Designing a minibinder against a DUF3194 protein

A lone cysteine sits on an exposed strand of the target, a DUF3194 domain-containing protein from TACK group archaea. An 83-residue minibinder lays its fourth strand alongside, pairing backbone to backbone and reaching toward nearby helices. All structures and binding changes here come from computation, with no laboratory measurement.

Target: MPNVEEMLKKVQEATINYLMGLVQPKELIDACVSLSFEDGVLNVEVEVSLHETSLKKPTEIAKKVAQYALDLFDNIWREGLERGSLNKDGKKGQENSHNQPPEQ

Starting binder: SPEVYPLAATRERLPDGGTLYTILFLVIDDGRPRLLLVEIYRSPNNATLRRRLRFGDAEDADPATRARVRAARAAAEAEEEDD

Structure prediction before any mutation:
């Protein structure tokens, strides 16, 4: 039983950091990341506005940032489920494991 | 390597029962001061989090904010003089 509030906070912070790594502060005018968890599904909305001198495309950045948030949420959610199942069915959790180390 | 200094922060309950945190930062990048406004919204049931970052020029800010910027820069300069 994952703590959704804490998961959303972790995803939000990491997603913002990822976005800031894709742009330089001087070219960023506005960025907004909204995360909503409904019915077991994470909904992600990202808006980005860049200075007119930027050669980057805001819509492509928004797509990357949204996908990053979705992937990260899935990883955290999956780790929470595997931790809960390891006490009972360690072998089964292993079948769905991804190739492990290095994790990050 | 930008320097970041908090200038102001507020917290308010919204009509929908959610909470809005607003934090204003001074960001100095390559000696150039800019303002960063961070808004953090949390819905009443904690199922929605929204974070917004808006950059602006410090010179375009209201007088109180410009005073906070001058104070923050003066404090940073005082620390450099200890060299």
């Amino acid at each position: 039983m994952p703590n959704v509030e804490e998961m959303l906070k972790k995803v939000q912070e990491a997603t913002i950091n990822y976005l800031m790594g894709l742009v330089q502060p001087k070219e960023l005018i506005d960025a907004c990341v909204s995360l909503s968890f409904e019915d077991g599904v994470l909904n992600v909305e990202v808006e980005v506005s860049l200075h007119e001198t930027s050669l980057k495309k805001p819509t492509e950045i928004a797509k990357k940032v949204a996908q990053y948030a979705l992937d990260l949420f899935d990883n955290i959610w999956r780790e929470g489920l595997e931790r809960g199942s390891l006490n009972k069915d360690g072998k089964k959790g292993q079948e769905n494991s991804h190739n492990q180390p290095p994790e990050q | 390597s930008p320097e970041v200094y908090p200038l102001a922060a507020t917290r308010e309950r919204l009509p929908d029962g959610g909470t809005l945190y607003t934090i204003l930062f001074l960001v100095i990048d390559d000696g150039r001061p800019r303002l960063l406004l961070v808004e953090i919204y949390r819905s009443p049931n904690n199922a929605t989090l929204r974070r917004r970052l808006r950059f602006g020029d410090a010179e375009d800010a209201d007088p109180a904010t410009r005073a906070r910027v001058r104070a923050a820069r003066a404090a940073a300069e005082a620390e450099e003089e200890d060299d």

Each mutant is made from and compared with the current lead, initially the starting binder. Mutations are always in the binder, and target residues are marked as such.

1. What is R34F+A47F+L49Y likely to do to binding? R34 hydrogen-bonds to the backbone of target P25 and L28, A47 pairs with target F37, and L49 rests on target L8 and K9. Prediction: likely diminish it. F47 reaches target V4 and Y49 adds packing on target Q12, but F34 cannot make arginine's hydrogen bonds, a loss that may outweigh those gains.

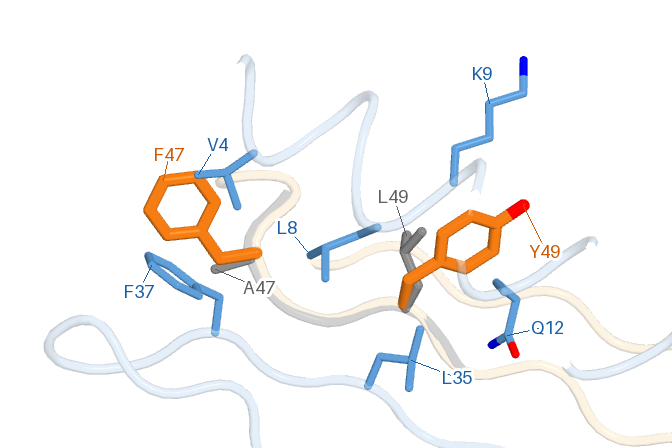
L49Y and A47F near target V4, L8, Q12 and F37, with old side chains gray, new ones orange and target residues blue. These views use one predicted model apiece and draw its polar contacts as dashes; the text counts only contacts that most of the models share.

2. Which direction does affinity move with R32E+N46G+A47M? R32 has no steady contact, loop residue N46 hydrogen-bonds to target E5, and A47 offers only backbone pairing. Prediction: upward. G46 gives up the hydrogen bond, while M47 settles against target V4, E5 and F37. Flexible methionine plausibly suits this largely greasy patch, though the credit is shared. This mutant becomes the current lead.

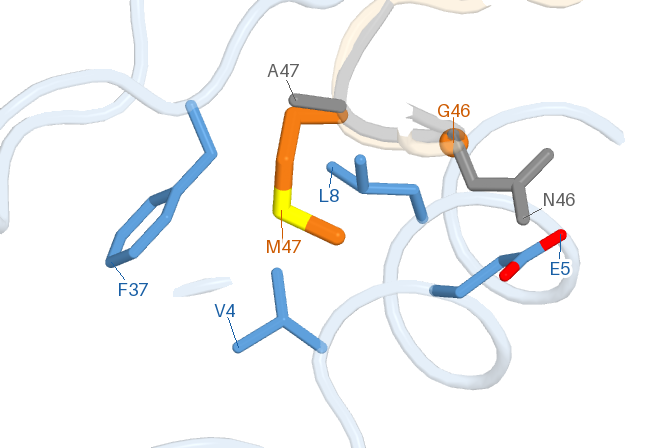
A47M and N46G beside target V4, E5, L8 and F37.

3. Is D29H+D30I+L49R+R52E harmful or helpful? Binder D29 and D30 only graze the target around K26, L49 lies against target L8 and K9, and R52 forms salt bridges with target D30 and E47. Prediction: very harmful, apparently. No reliable complex emerges. Repulsion is a possible cause, since the mutant brings arginine toward a lysine and glutamate toward two acids.

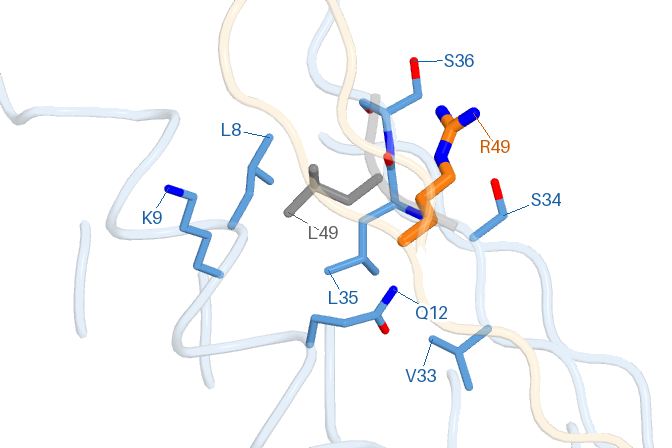
L49R overlaid on the current lead's pose, near target L8, K9 and L35.

4. Could E32Q+M47K+T48D+R52G weaken the interaction? E32 has no steady partner, M47 covers target V4, E5 and F37, T48 hydrogen-bonds to target S36, and R52 holds its salt bridges. Prediction: yes, probably severely. The binder finds no dependable placement. Lysine may suit the greasy patch poorly, while aspartate and glycine, both poor strand formers, could loosen the pairing edge.

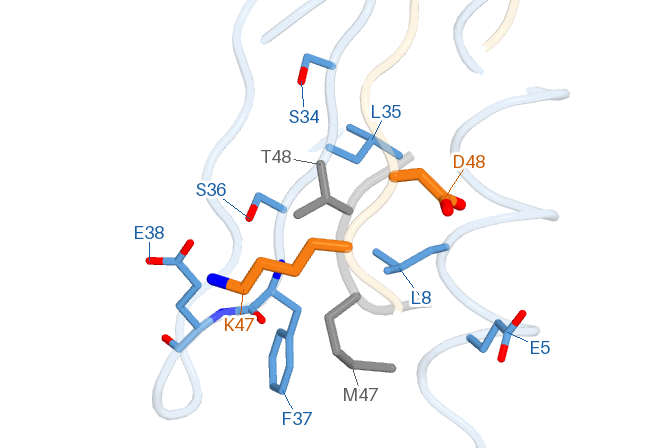
M47K and T48D overlaid on the current lead's pose, near target E5, S36 and F37.

5. Should M47Q+L49I+R51T+F55L be avoided? M47 and L49 meet the target's first helix near its start, R51 leans on target Q12 and I16, and F55 touches target L28. Prediction: not necessarily; it is about neutral. Q47 keeps only backbone pairing, but I49 contacts target L8, Q12 and L35, T51 hydrogen-bonds to target Q12, and L55 retains its partners. Gains and losses may cancel, and the current lead stays.

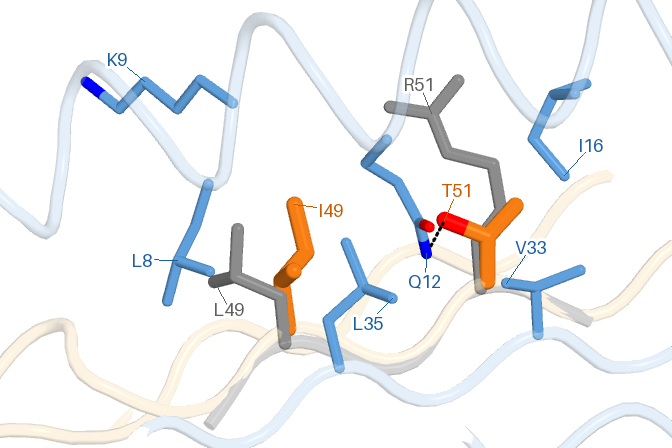
L49I and R51T among target L8, Q12, I16 and L35.

6. What is N45L+L49F+L53I likely to do to binding? N45 brushes target E5, L49 contacts target L8 and K9, and L53 pairs with the backbone of target A31. Prediction: likely reduce it. F49 extends to target E5 and I53 packs against target L28 and A31, yet M47 loses its packing on target F37. As with tyrosine, a ring at 49 may be too bulky.

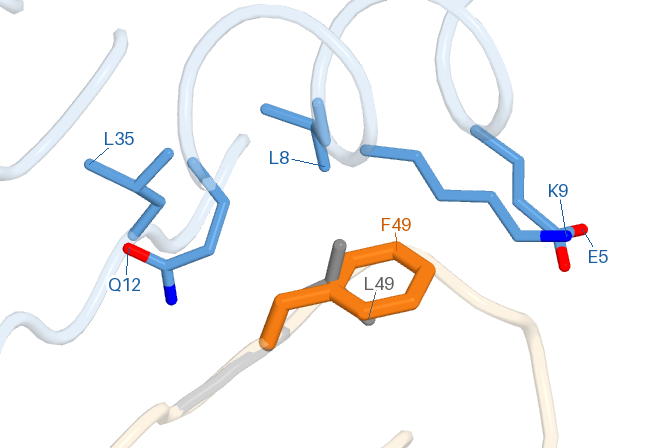
L49F near target E5, L8, K9 and Q12.

7. Which way does affinity go with E32Q+R50V+R52Y+F55L? E32 makes no lasting contact, R50 lies over target C32 and S34, R52 bridges target D30 and E47, and F55 meets target L28. Prediction: sharply downward. The complex cannot be placed with confidence. F55L appeared in a neutral mutant, so suspicion falls more on removing both arginines beside the cysteine, though neither change is isolated.

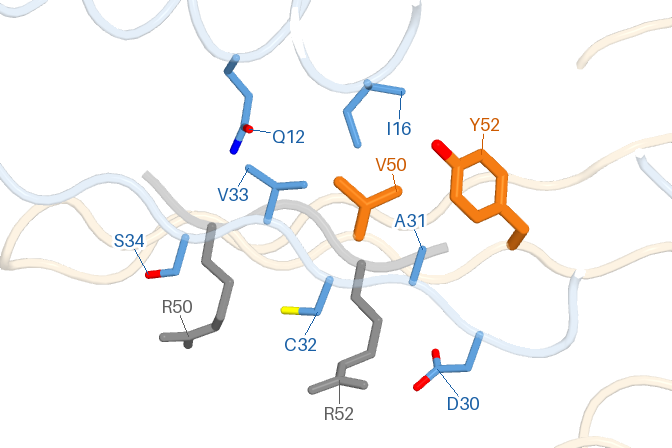
R52Y and R50V overlaid on the current lead's pose, near target D30, C32 and S34.

8. Is M47I+L53W+R54M harmful or helpful? M47 touches target V4, E5 and F37, L53 pairs with target A31, and R54 skims target I29 and D30. Prediction: strongly harmful, apparently. I47 loses packing on target V4 and F37, M54 remains marginal, and W53 presses on target I16, M20 and A31. Q47 shed similar contacts in a neutral mutant, so crowding by tryptophan is a plausible contributor.

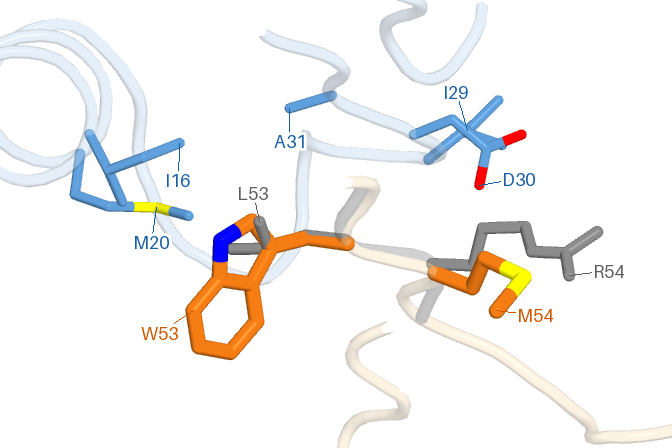
L53W and R54M beside target I16, M20, D30 and A31.

9. Could L49M+R50E+R51E weaken the interaction? L49 sits on target L8 and K9, R50 on target C32 and S34, and R51 on target Q12 and I16. Prediction: unlikely; it should stay similar. Both glutamates keep the arginines' partners, and M49 adds target E5. Positions 50 and 51 seem to work through their backbones and carbon stems, with little need for positive charge.

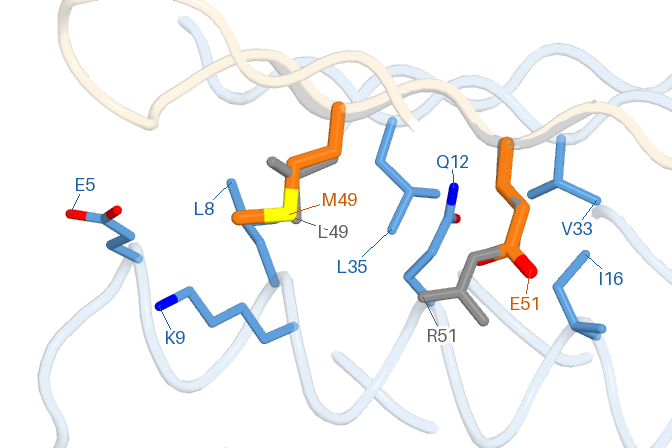
L49M and R51E near target L8, K9, Q12 and I16.

10. Should E32R+R34Y+N45K+R52Q be avoided? E32 and N45 make little contact, R34 hydrogen-bonds to the backbone of target P25 and L28, and R52 pairs with two target acids. Prediction: yes, binding drops steeply. No trustworthy arrangement appears. Arginine at 32 merely restores the starting residue, so losing the polar links at 34 and 52 together may matter more.

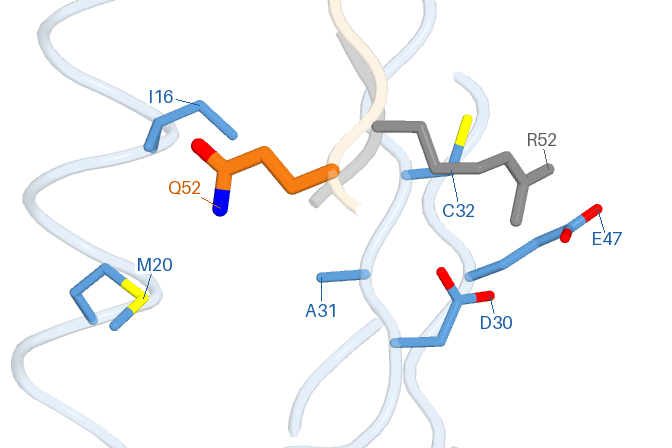
R52Q overlaid on the current lead's pose, near target D30, C32 and E47.

11. What is D30P+L49I+R51K likely to do to binding? Binder D30, in a loop, grazes target K26, while L49 and R51 line the target helix from L8 to I16. Prediction: likely nothing much. P30 stays peripheral, K51 keeps arginine's contacts, and I49 again reaches target L35. These conservative strand substitutions apparently preserve the fit.

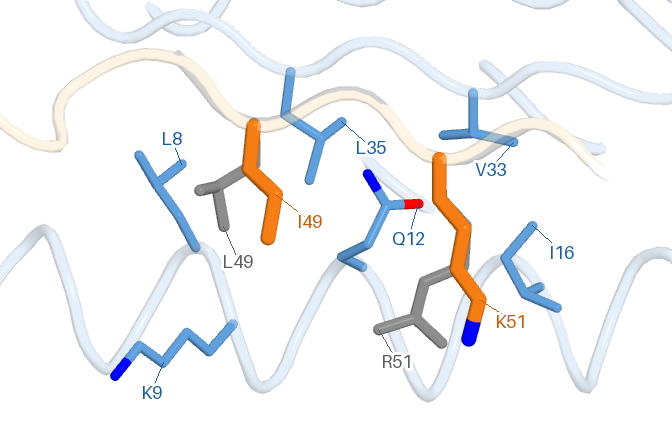
L49I and R51K beside target L8, Q12, I16 and L35.

12. Which direction does affinity move with R51V+R52Y+L53V? R51 touches target Q12 and I16, R52 bridges target D30 and E47, and L53 pairs with target A31. Prediction: nowhere; it stays roughly put. V51 retains its partners, Y52 hydrogen-bonds to target D30, and V53 packs on target M20 and A31. The salt bridges thus look replaceable here, and R52Y alone probably does not explain mutant 7.

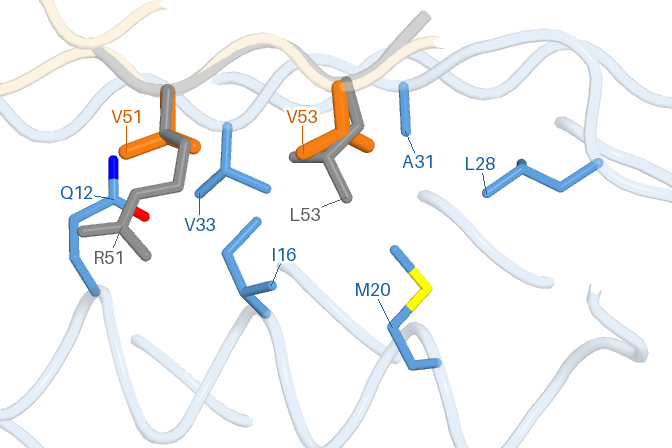
R51V and L53V near target Q12, I16, M20 and A31.

13. Is G46N+M47F+T48L+R50Y harmful or helpful? G46 hardly meets the target, M47 covers target V4, E5 and F37, T48 hydrogen-bonds to target S36, and R50 spans target C32 and S34. Prediction: decidedly harmful, apparently. N46 regains its hydrogen bond to target E5, F47 loses that residue, L48 loses threonine's hydrogen bond, and Y50 keeps arginine's partners. Such modest shifts do not explain so large a drop.

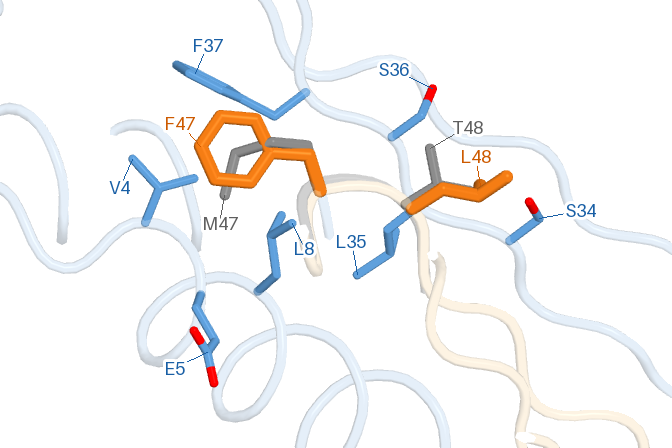
M47F and T48L near target V4, E5, S36 and F37.

14. Could L49V+R51A+F55M+A58V weaken the interaction? L49 rests on target L8 and K9, R51 on target Q12 and I16, and F55 on target L28, while A58 has no steady contact. Prediction: unlikely; it should strengthen it. V49 fits against target Q12 and L35, A51 touches target I16, M55 adds target P25, and V58 remains uninvolved. Binder P2, V27 and D29 also pack on that proline, although R34 loses its hydrogen bonds. Smaller side chains may let the surfaces nest better. This mutant becomes the current lead.

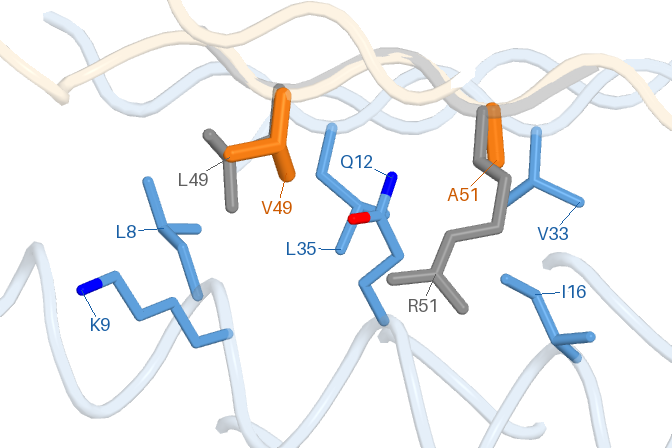
L49V and R51A among target Q12, I16, V33 and L35.

15. Should P2L+R50N+R52V+L53T be avoided? P2 touches target P25, R50 covers target C32 and S34, R52 now only skirts the target strand, and L53 packs on target I16 and M20. Prediction: yes, binding falls drastically. No convincing complex forms. Polar threonine may suit those greasy partners poorly, and asparagine may weaken the strand, but the causes cannot be separated.

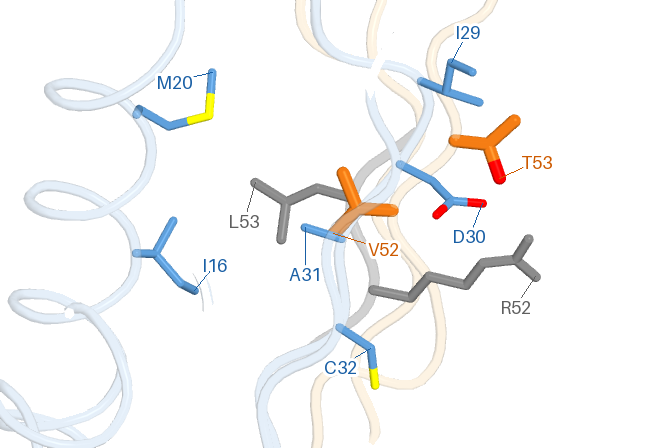
L53T and R52V overlaid on the current lead's pose, near target I16, M20 and C32.

16. What is D29W+V49L+R54K likely to do to binding? D29 contacts target P25, V49 meets target Q12 and L35, and R54 lies against target D30. Prediction: likely lessen it. W29 keeps the proline contact, but P2, V27 and R34 no longer pack there. L49 trades packing on target L35 for target L8 and K9, and K54 makes only glancing contact. The added bulk may disturb the closer fit.

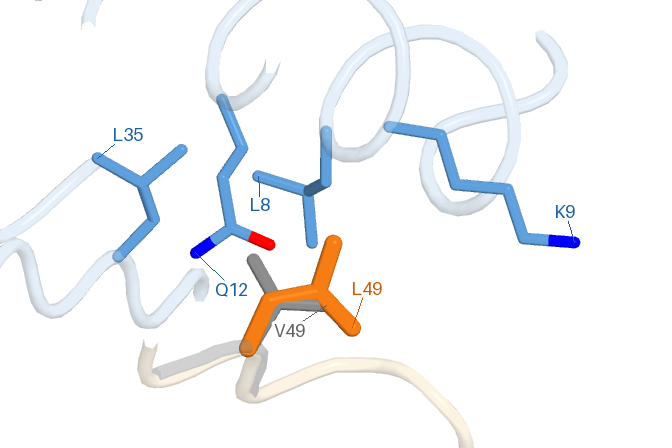
V49L beside target L8, K9, Q12 and L35.

17. Which way does affinity go with R42I+T48I+L53A? R42 sits against the like-charged target K9, T48 touches target S36, and L53 covers target I16 and M20. Prediction: downward. I42 removes the charge conflict and packs on target E5 and K9, and I48 keeps its partner. A53 retains only backbone pairing, so the lost hydrophobic contact is a likely cost.

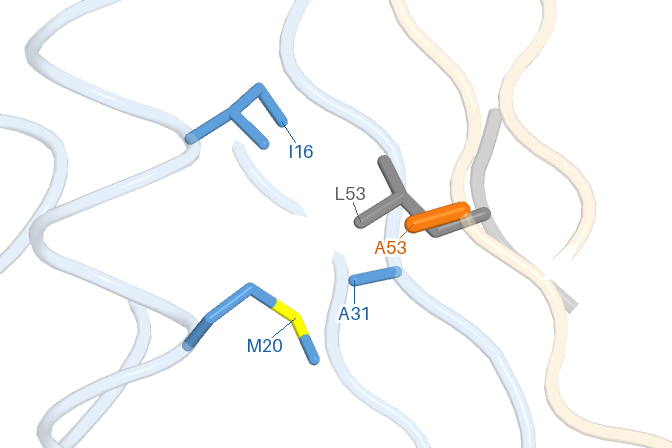
L53A near target I16, M20 and A31.

18. Is N45D+G46N+M55F harmful or helpful? N45 has no steady partner, G46 brushes target E5 and L8, and M55 packs on target P25 and L28. Prediction: harmful, apparently. D45 stays out of contact, N46 hydrogen-bonds to target E5 as M47 loses that residue, and F55 adds target M20. Restoring asparagine may unsettle the loop, but the contacts give no clear explanation.

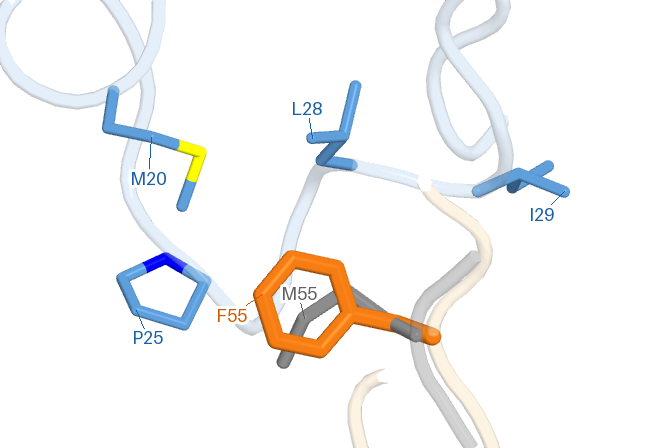
M55F beside target M20, P25, L28 and I29.

Mutant 14 is the best design overall. It carries R32E+N46G+A47M+L49V+R51A+F55M+A58V and has a confidently modelled interface, predicted to bind better than the start.

Final binder: SPEVYPLAATRERLPDGGTLYTILFLVIDDGEPRLLLVEIYRSPNGMTVRARLRMGDVEDADPATRARVRAARAAAEAEEEDD

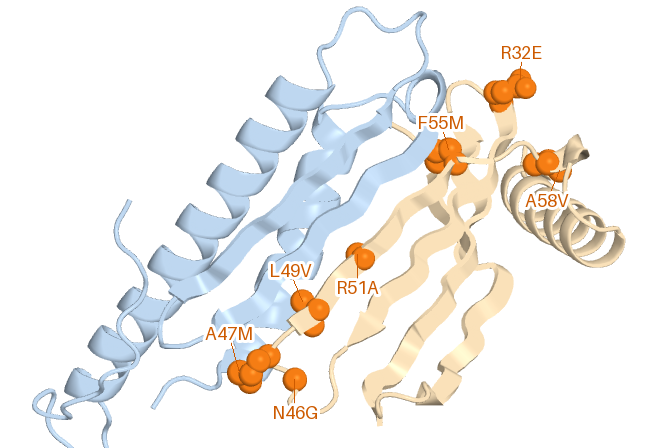
The whole final complex, with the target pale blue, the binder pale orange and side chains that differ from the start as orange spheres.

What does this target want from a binder? The predictions favor an unbroken ladder of backbone hydrogen bonds, with binder positions 47, 49, 51, 53 and 55 pairing with target F37, L35, V33, A31 and I29. Their side chains do best when hydrophobic and modest in size: methionine at 47, after a glycine, for target V4 and F37; valine at 49 for target Q12 and L35; alanine at the tolerant position 51; leucine at 53 for target I16 and M20; and methionine at 55 for target P25 and L28.

On the strand's other face, the predictions favor keeping T48 beside target S36, a long polar side chain at 50 over target C32, and arginine at 52 and 54, although tyrosine can serve at 52. They disfavor rings at 34, 47 and 49, arginine at 49, and very large, tiny or polar residues at 53. Because every mutant combines several mutations, each preference remains an inference.